User: What surface of the DUF4280 domain-containing protein from an Acidobacteriota bacterium does this minibinder cover?

Target: MGNFLLNTGSIIMCPHGGLVSHSSTTWTTYRISGRPPMLQTDLYMVSGCPFPSPCTSVQWVTGSTMLVVKGIPVLTVASVGISSSASMIPNGPAIISSTQLGESEPDSFTSINE

Starting binder: SDEFAKMSPAELAATIKIIKAMIKGIKKAIKRLKKMGKSPHIKANIKLYKKKLKMNKKNLKEAKAMQ

In silico complex, binder last:
């Protein structure tokens, strides 16, 4: 069974309550449950972190091994993201919220080039 | 950065492991992007990830120096 995929409707937070906003860096017509995919190399910014050296960004160490869009892995609920300060020093893991009613990874490797 | 100076030895070691994993992931992302062509969009993403790579390498060097 594949992991649930993330799209622009997905909710991501830093471990301290900061909210993650997504900005697409790769144009695509592909949609996951009607929304653009969240890709591993997109821009993920944190706002509202209360820590003295606040989280400002998330970098993703892993993405889907089963679904890529223009060669870039789509994020899943199992993806490992690191929430980091402005100096890019790790502050803890990104927290992915899931309602479980989304699309899952395909059963075999799938490459979308649209 | 003084963020490393505030860490315990165990915290610093764990952070170094995480930075190494981030460097590996960034290098893989750059390699993947280079295979996609030379459009202005792809070039901008590569430049962004090269900047992230440099910062992570700098942080790794600083963290190791404090061990």
């Amino acid at each position: 069974m594949g992991n649930f995929l993330l799209n622009t409707g997905s909710i991501i937070m830093c471990p301290h309550g900061g909210l993650v906003s997504h900005s697409s860096t790769t144009w695509t017509t592909y949609r996951i449950s009607g929304r653009p995919p969240m890709l591993q190399t997109d821009l993920y910014m944190v706002s509202g972190c209360p820590f003295p050296s606040p989280c400002t960004s998330v970098q993703w160490v892993t993405g889907s091994t089963m679904l890529v869009v223009k060669g870039i892995p789509v994020l899943t609920v199992a993806s490992v993201g690191i929430s980091s300060s402005a100096s890019m020093i790790p502050n803890g893991p990104a927290i992915i919220s899931s309602t479980q009613l989304g699309e899952s990874e395909p059963d075999s490797f799938t490459s979308i080039n649209e | 950065s003084d963020e490393f100076a505030k860490m315990s030895p165990a915290e610093l070691a764990a952070t170094i492991k995480i930075i190494k994993a981030m460097i590996k992931g960034i290098k893989k992302a750059i390699k993947r992007l280079k295979k996609m062509g030379k459009s202005p969009h792809i070039k901008a993403n590569i430049k962004l990830y090269k900047k992230k790579l440099k910062m992570n390498k700098k942080n790794l060097k600083e963290a190791k120096a404090m061990q």

Advisor: It covers a patch made mostly of loops. The binder's first helix meets target Ser53 and Ile89, its second stretches from target Pro90 and Ile82 to Ile72 and Pro73, and its third from target Thr25 and Thr41 to Ser87 and Met88. All structures and binding outcomes here are computed predictions rather than measurements.

User: What does I18T+I26S do to the binder?

Advisor: It ranks higher and becomes the current lead. Thr18 keeps isoleucine's contacts with target Ile82 and Pro90, while Ser26 hydrogen-bonds to target Gln59, where Ile26 had no lasting partner. Neither replacement can be credited alone.

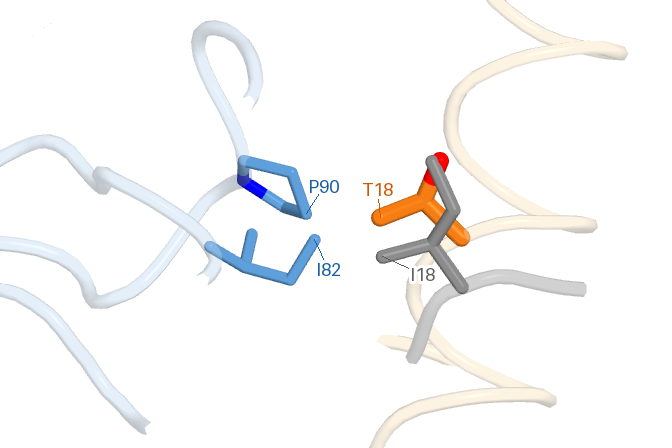
I18T beside target Ile82 and Pro90, with the old side chain gray, the new one orange and target residues blue. Throughout, dashed lines are the polar contacts of just the one model drawn; the text counts only contacts that most of the models share.

User: How about G25D?

Advisor: It is a large predicted loss. Gly25 only grazes target Val61, and with aspartate the binder cannot be placed reliably, so contacts offer no explanation.

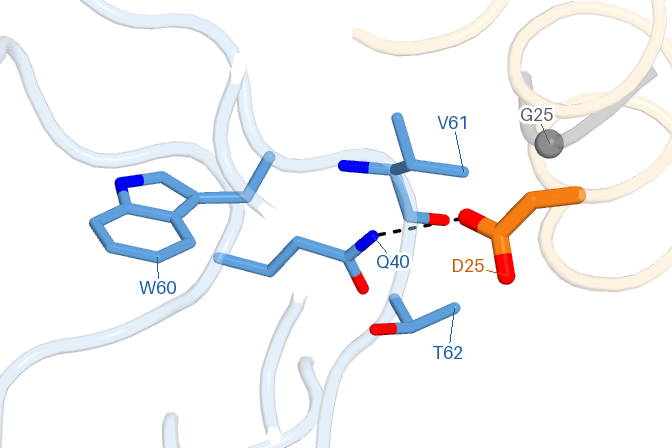
G25D near target Gln40, Trp60 and Val61.

User: And T15Y+R32L?

Advisor: That design ranks far lower. Tyr15 keeps threonine's contact with target Pro90 and adds Ile89, while position 32 leaves target Pro73 for Thr41. Other contacts shift too, suggesting a reseated binder, but either replacement could be responsible.

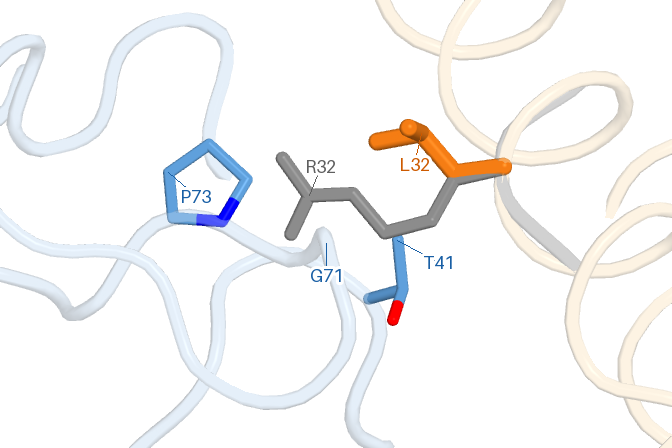
R32L near target Thr41, Gly71 and Pro73, with the old binder laid onto the new pose.

User: What happens with S26N?

Advisor: The ranking is about level, and Ser26 stays. Asparagine loses the hydrogen bond to target Gln59, so that bond appears dispensable.

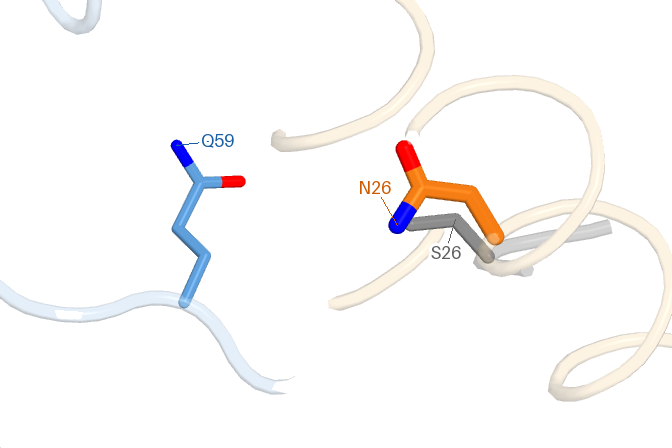
S26N beside target Gln59.

User: What about I19E?

Advisor: It is far less likely to bind, by the model. Ile19 rests against target Pro90, and the glutamate design has no dependable pose. Burying a charge against that nonpolar ring is probably costly.

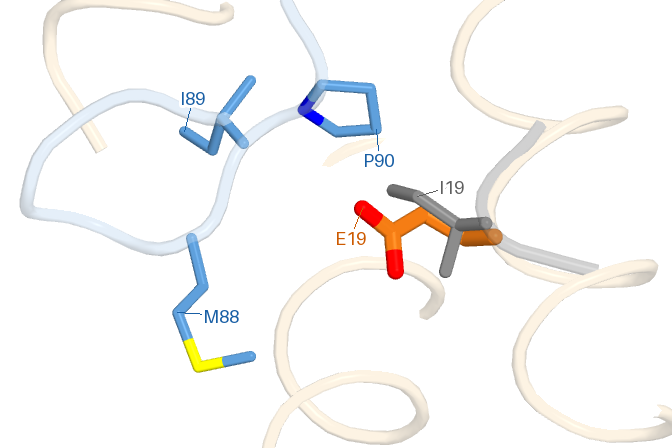
I19E laid onto the earlier pose, near target Met88, Ile89 and Pro90.

User: How does T18Y fare?

Advisor: It is predicted to bind worse. Tyrosine retains target Ile82 and Pro90 and reaches Gly92, while binder Glu3 loses its packing against target Ser53. The ring may be too bulky to sit comfortably, despite the added contact.

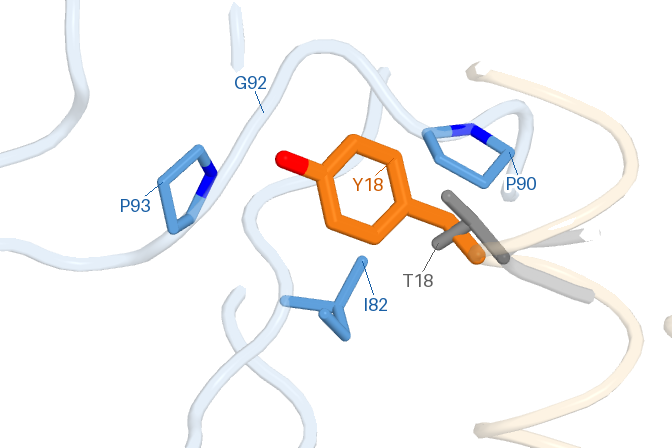
T18Y with target Ile82, Pro90 and Gly92.

User: And K52R?

Advisor: This is a predicted gain, and it joins the current lead. Lysine lay against target Gln59, whereas arginine lies against Met88, and binder Asn45 gains a hydrogen bond to the backbone of target Thr41. Arginine keeps the charge, and its broad, flat end may suit the methionine.

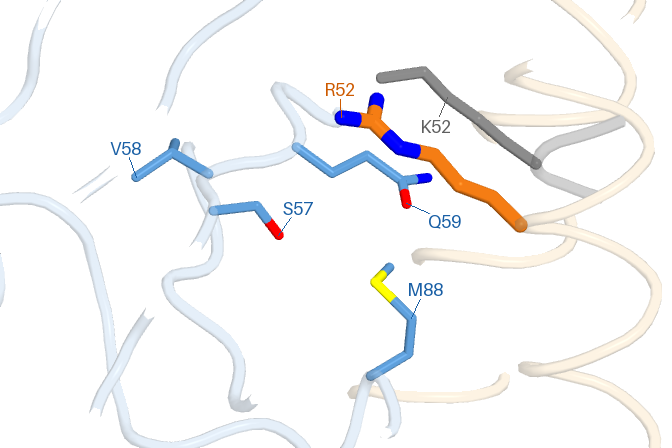
K52R with target Gln59 and Met88.

User: What does N59E do?

Advisor: It ranks far lower. Binder Asn59 hydrogen-bonds to the backbone of target Ser87 and Met88, and no trustworthy pose emerges with glutamate. An amide can donate hydrogen bonds and a carboxylate cannot, which may be the problem.

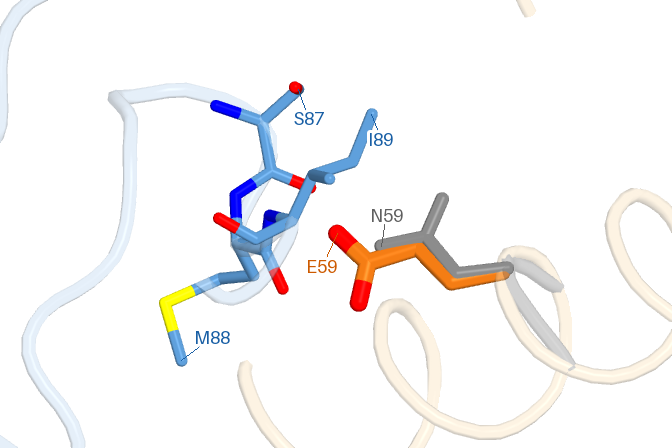
N59E laid onto the earlier pose, near target Ser87, Met88 and Ile89.

User: How about E3L?

Advisor: Predicted binding is essentially unchanged, so Glu3 stays. Leucine gives up the hydrogen bond to target Ser53 but still touches Ile89, suggesting that the bond contributes little.

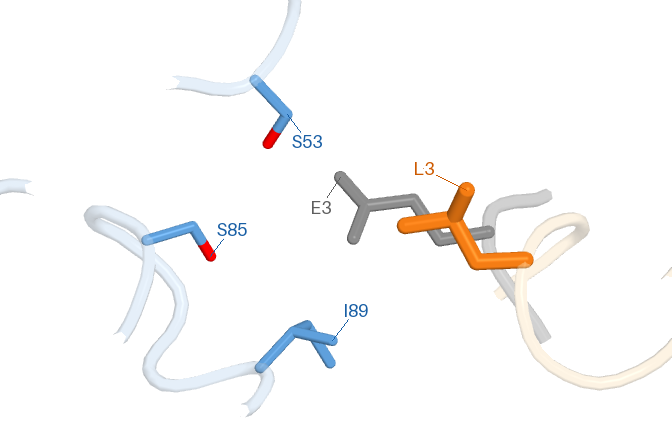
E3L near target Ser53, Ser85 and Ile89.

User: And E3N+R32K?

Advisor: The design ties roughly with the current lead and is not kept. Asn3 likewise loses target Ser53 and holds Ile89. Lys32 keeps target Pro73 but lacks arginine's hydrogen bond to the Gly71 backbone, which also seems optional.

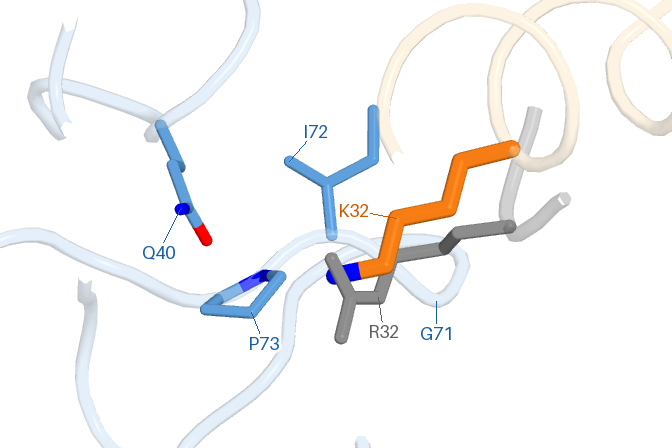
R32K near target Gly71, Ile72 and Pro73.

User: What comes of A29Y+M55I?

Advisor: A large predicted loss. Tyr29 presses on target Thr41, which alanine only skimmed, and Ile55 keeps target Met88 but loses methionine's contact with Ser87. Binder Asn45 and Asn59 lose their bonds to the backbone of target Thr41 and Met88, respectively. Either the bulky ring or the branched isoleucine could be disturbing the fit.

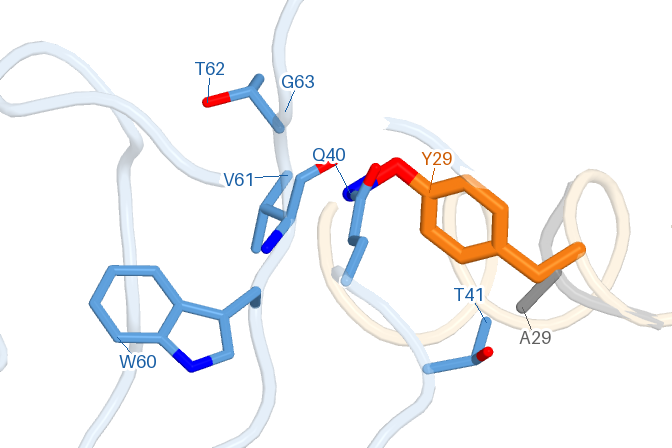
A29Y near target Gln40, Thr41 and Trp60.

User: What about L33P?

Advisor: It ranks lower. Leu33 brushes target Thr41 and Ile72, whereas proline makes no lasting contact, and neighboring binder Arg32 loses target Pro73. Proline lacks the backbone NH that a helix relies on, so it probably distorts this stretch.

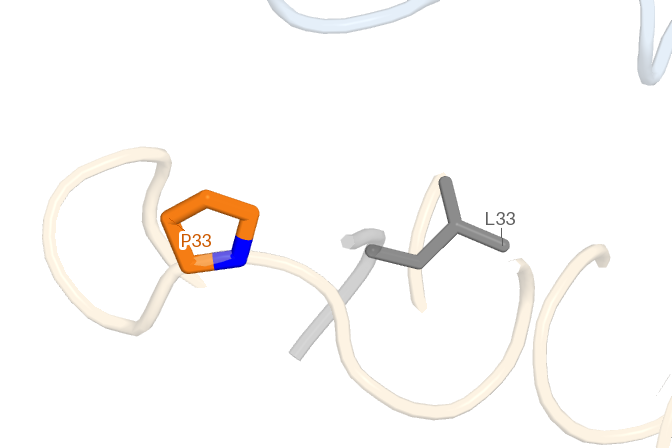
L33P, with the old binder laid onto the new pose.

User: How does G25D do on the current lead?

Advisor: It is predicted to bind better and is carried forward. Where glycine scarcely reached target Gln59, aspartate hydrogen-bonds to target Gln40 and Gln59 and leans on Val61. Glutamine amides are good donors for a carboxylate. This design differs from the earlier G25D design only by K52R, so the benefit appears to depend on Arg52. That arginine now also touches target Gln59 and may help offset the new charge.

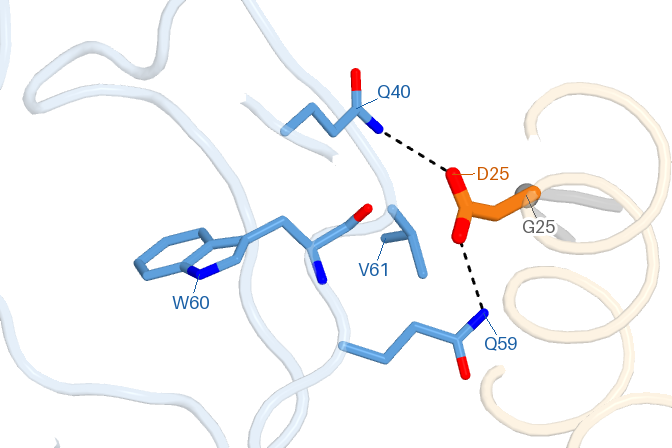
G25D with target Gln40, Gln59 and Val61.

User: And A21L?

Advisor: The ranking hardly moves, and Ala21 remains. Both side chains only graze target Val61, so the extra bulk seems to find nothing to fill.

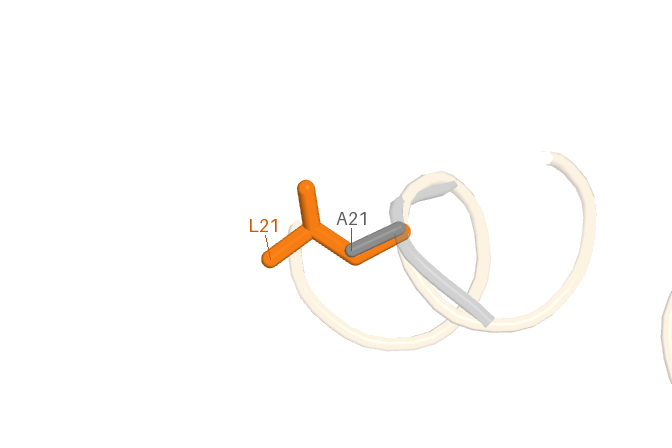
A21L on the binder.

User: What does S26Y do?

Advisor: By the model, it is much less likely to bind. Serine hydrogen-bonds to target Gln59, while tyrosine leaves the binder's placement uncertain. Since asparagine drops that bond harmlessly, crowding is the likelier cause.

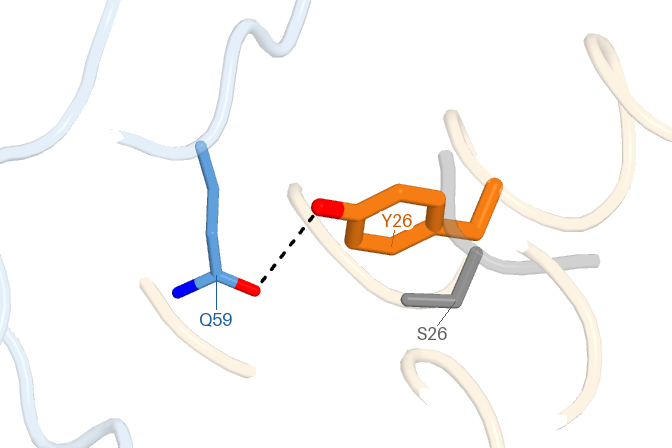
S26Y beside target Gln59.

User: How about F4R+L33F?

Advisor: It is predicted to bind far worse, and its pose is unreliable. In the current lead, Phe4 covers target Ile89 and Leu33 lightly meets target Thr41 and Ile72. Arginine may spoil a hydrophobic contact, or phenylalanine may crowd its site, but the effects cannot be separated.

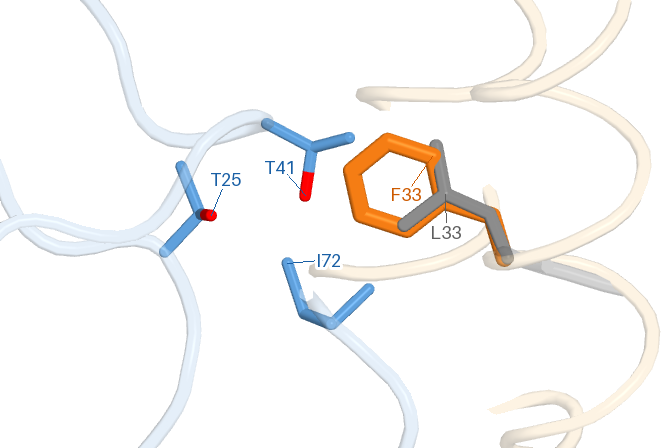
L33F laid onto the earlier pose, near target Thr25, Thr41 and Ile72.

User: Which design is best overall?

Advisor: The one carrying I18T+G25D+I26S+K52R, which ranks far higher than the start and has a confidently predicted interface.

Its sequence: SDEFAKMSPAELAATIKTIKAMIKDSKKAIKRLKKMGKSPHIKANIKLYKKRLKMNKKNLKEAKAMQ

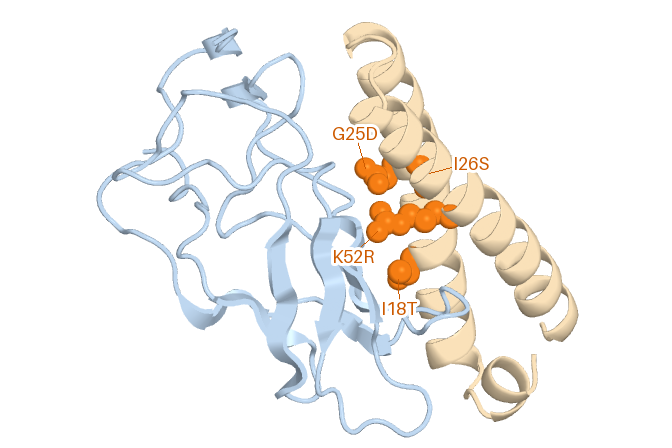
The whole final complex, with the target pale blue, the binder pale orange and side chains that differ from the start as orange spheres.

User: What does this target want from a binder?

Advisor: The predictions favor nonpolar cover for target Ile82, Ile89 and Pro90, supplied by binder Phe4, Ile19 and Met22, with modest threonines at 15 and 18. Around target Gln40 and Gln59 they favor compact polar side chains: serine or asparagine at binder position 26, and aspartate at 25 when Arg52 is present. Binder Arg52 and Met55 lie against target Met88, while the amides of binder Asn45 and Asn59 hydrogen-bond to target backbone. Binder position 3 is tolerant, and 32 accepts arginine or lysine.

They disfavor glutamate at binder positions 19 and 59, tyrosine at 18 and 26, proline at 33, and Asp25 alongside Lys52. The pairs T15Y+R32L, A29Y+M55I and F4R+L33F are also predicted losses to avoid, though the blame within each remains unassigned.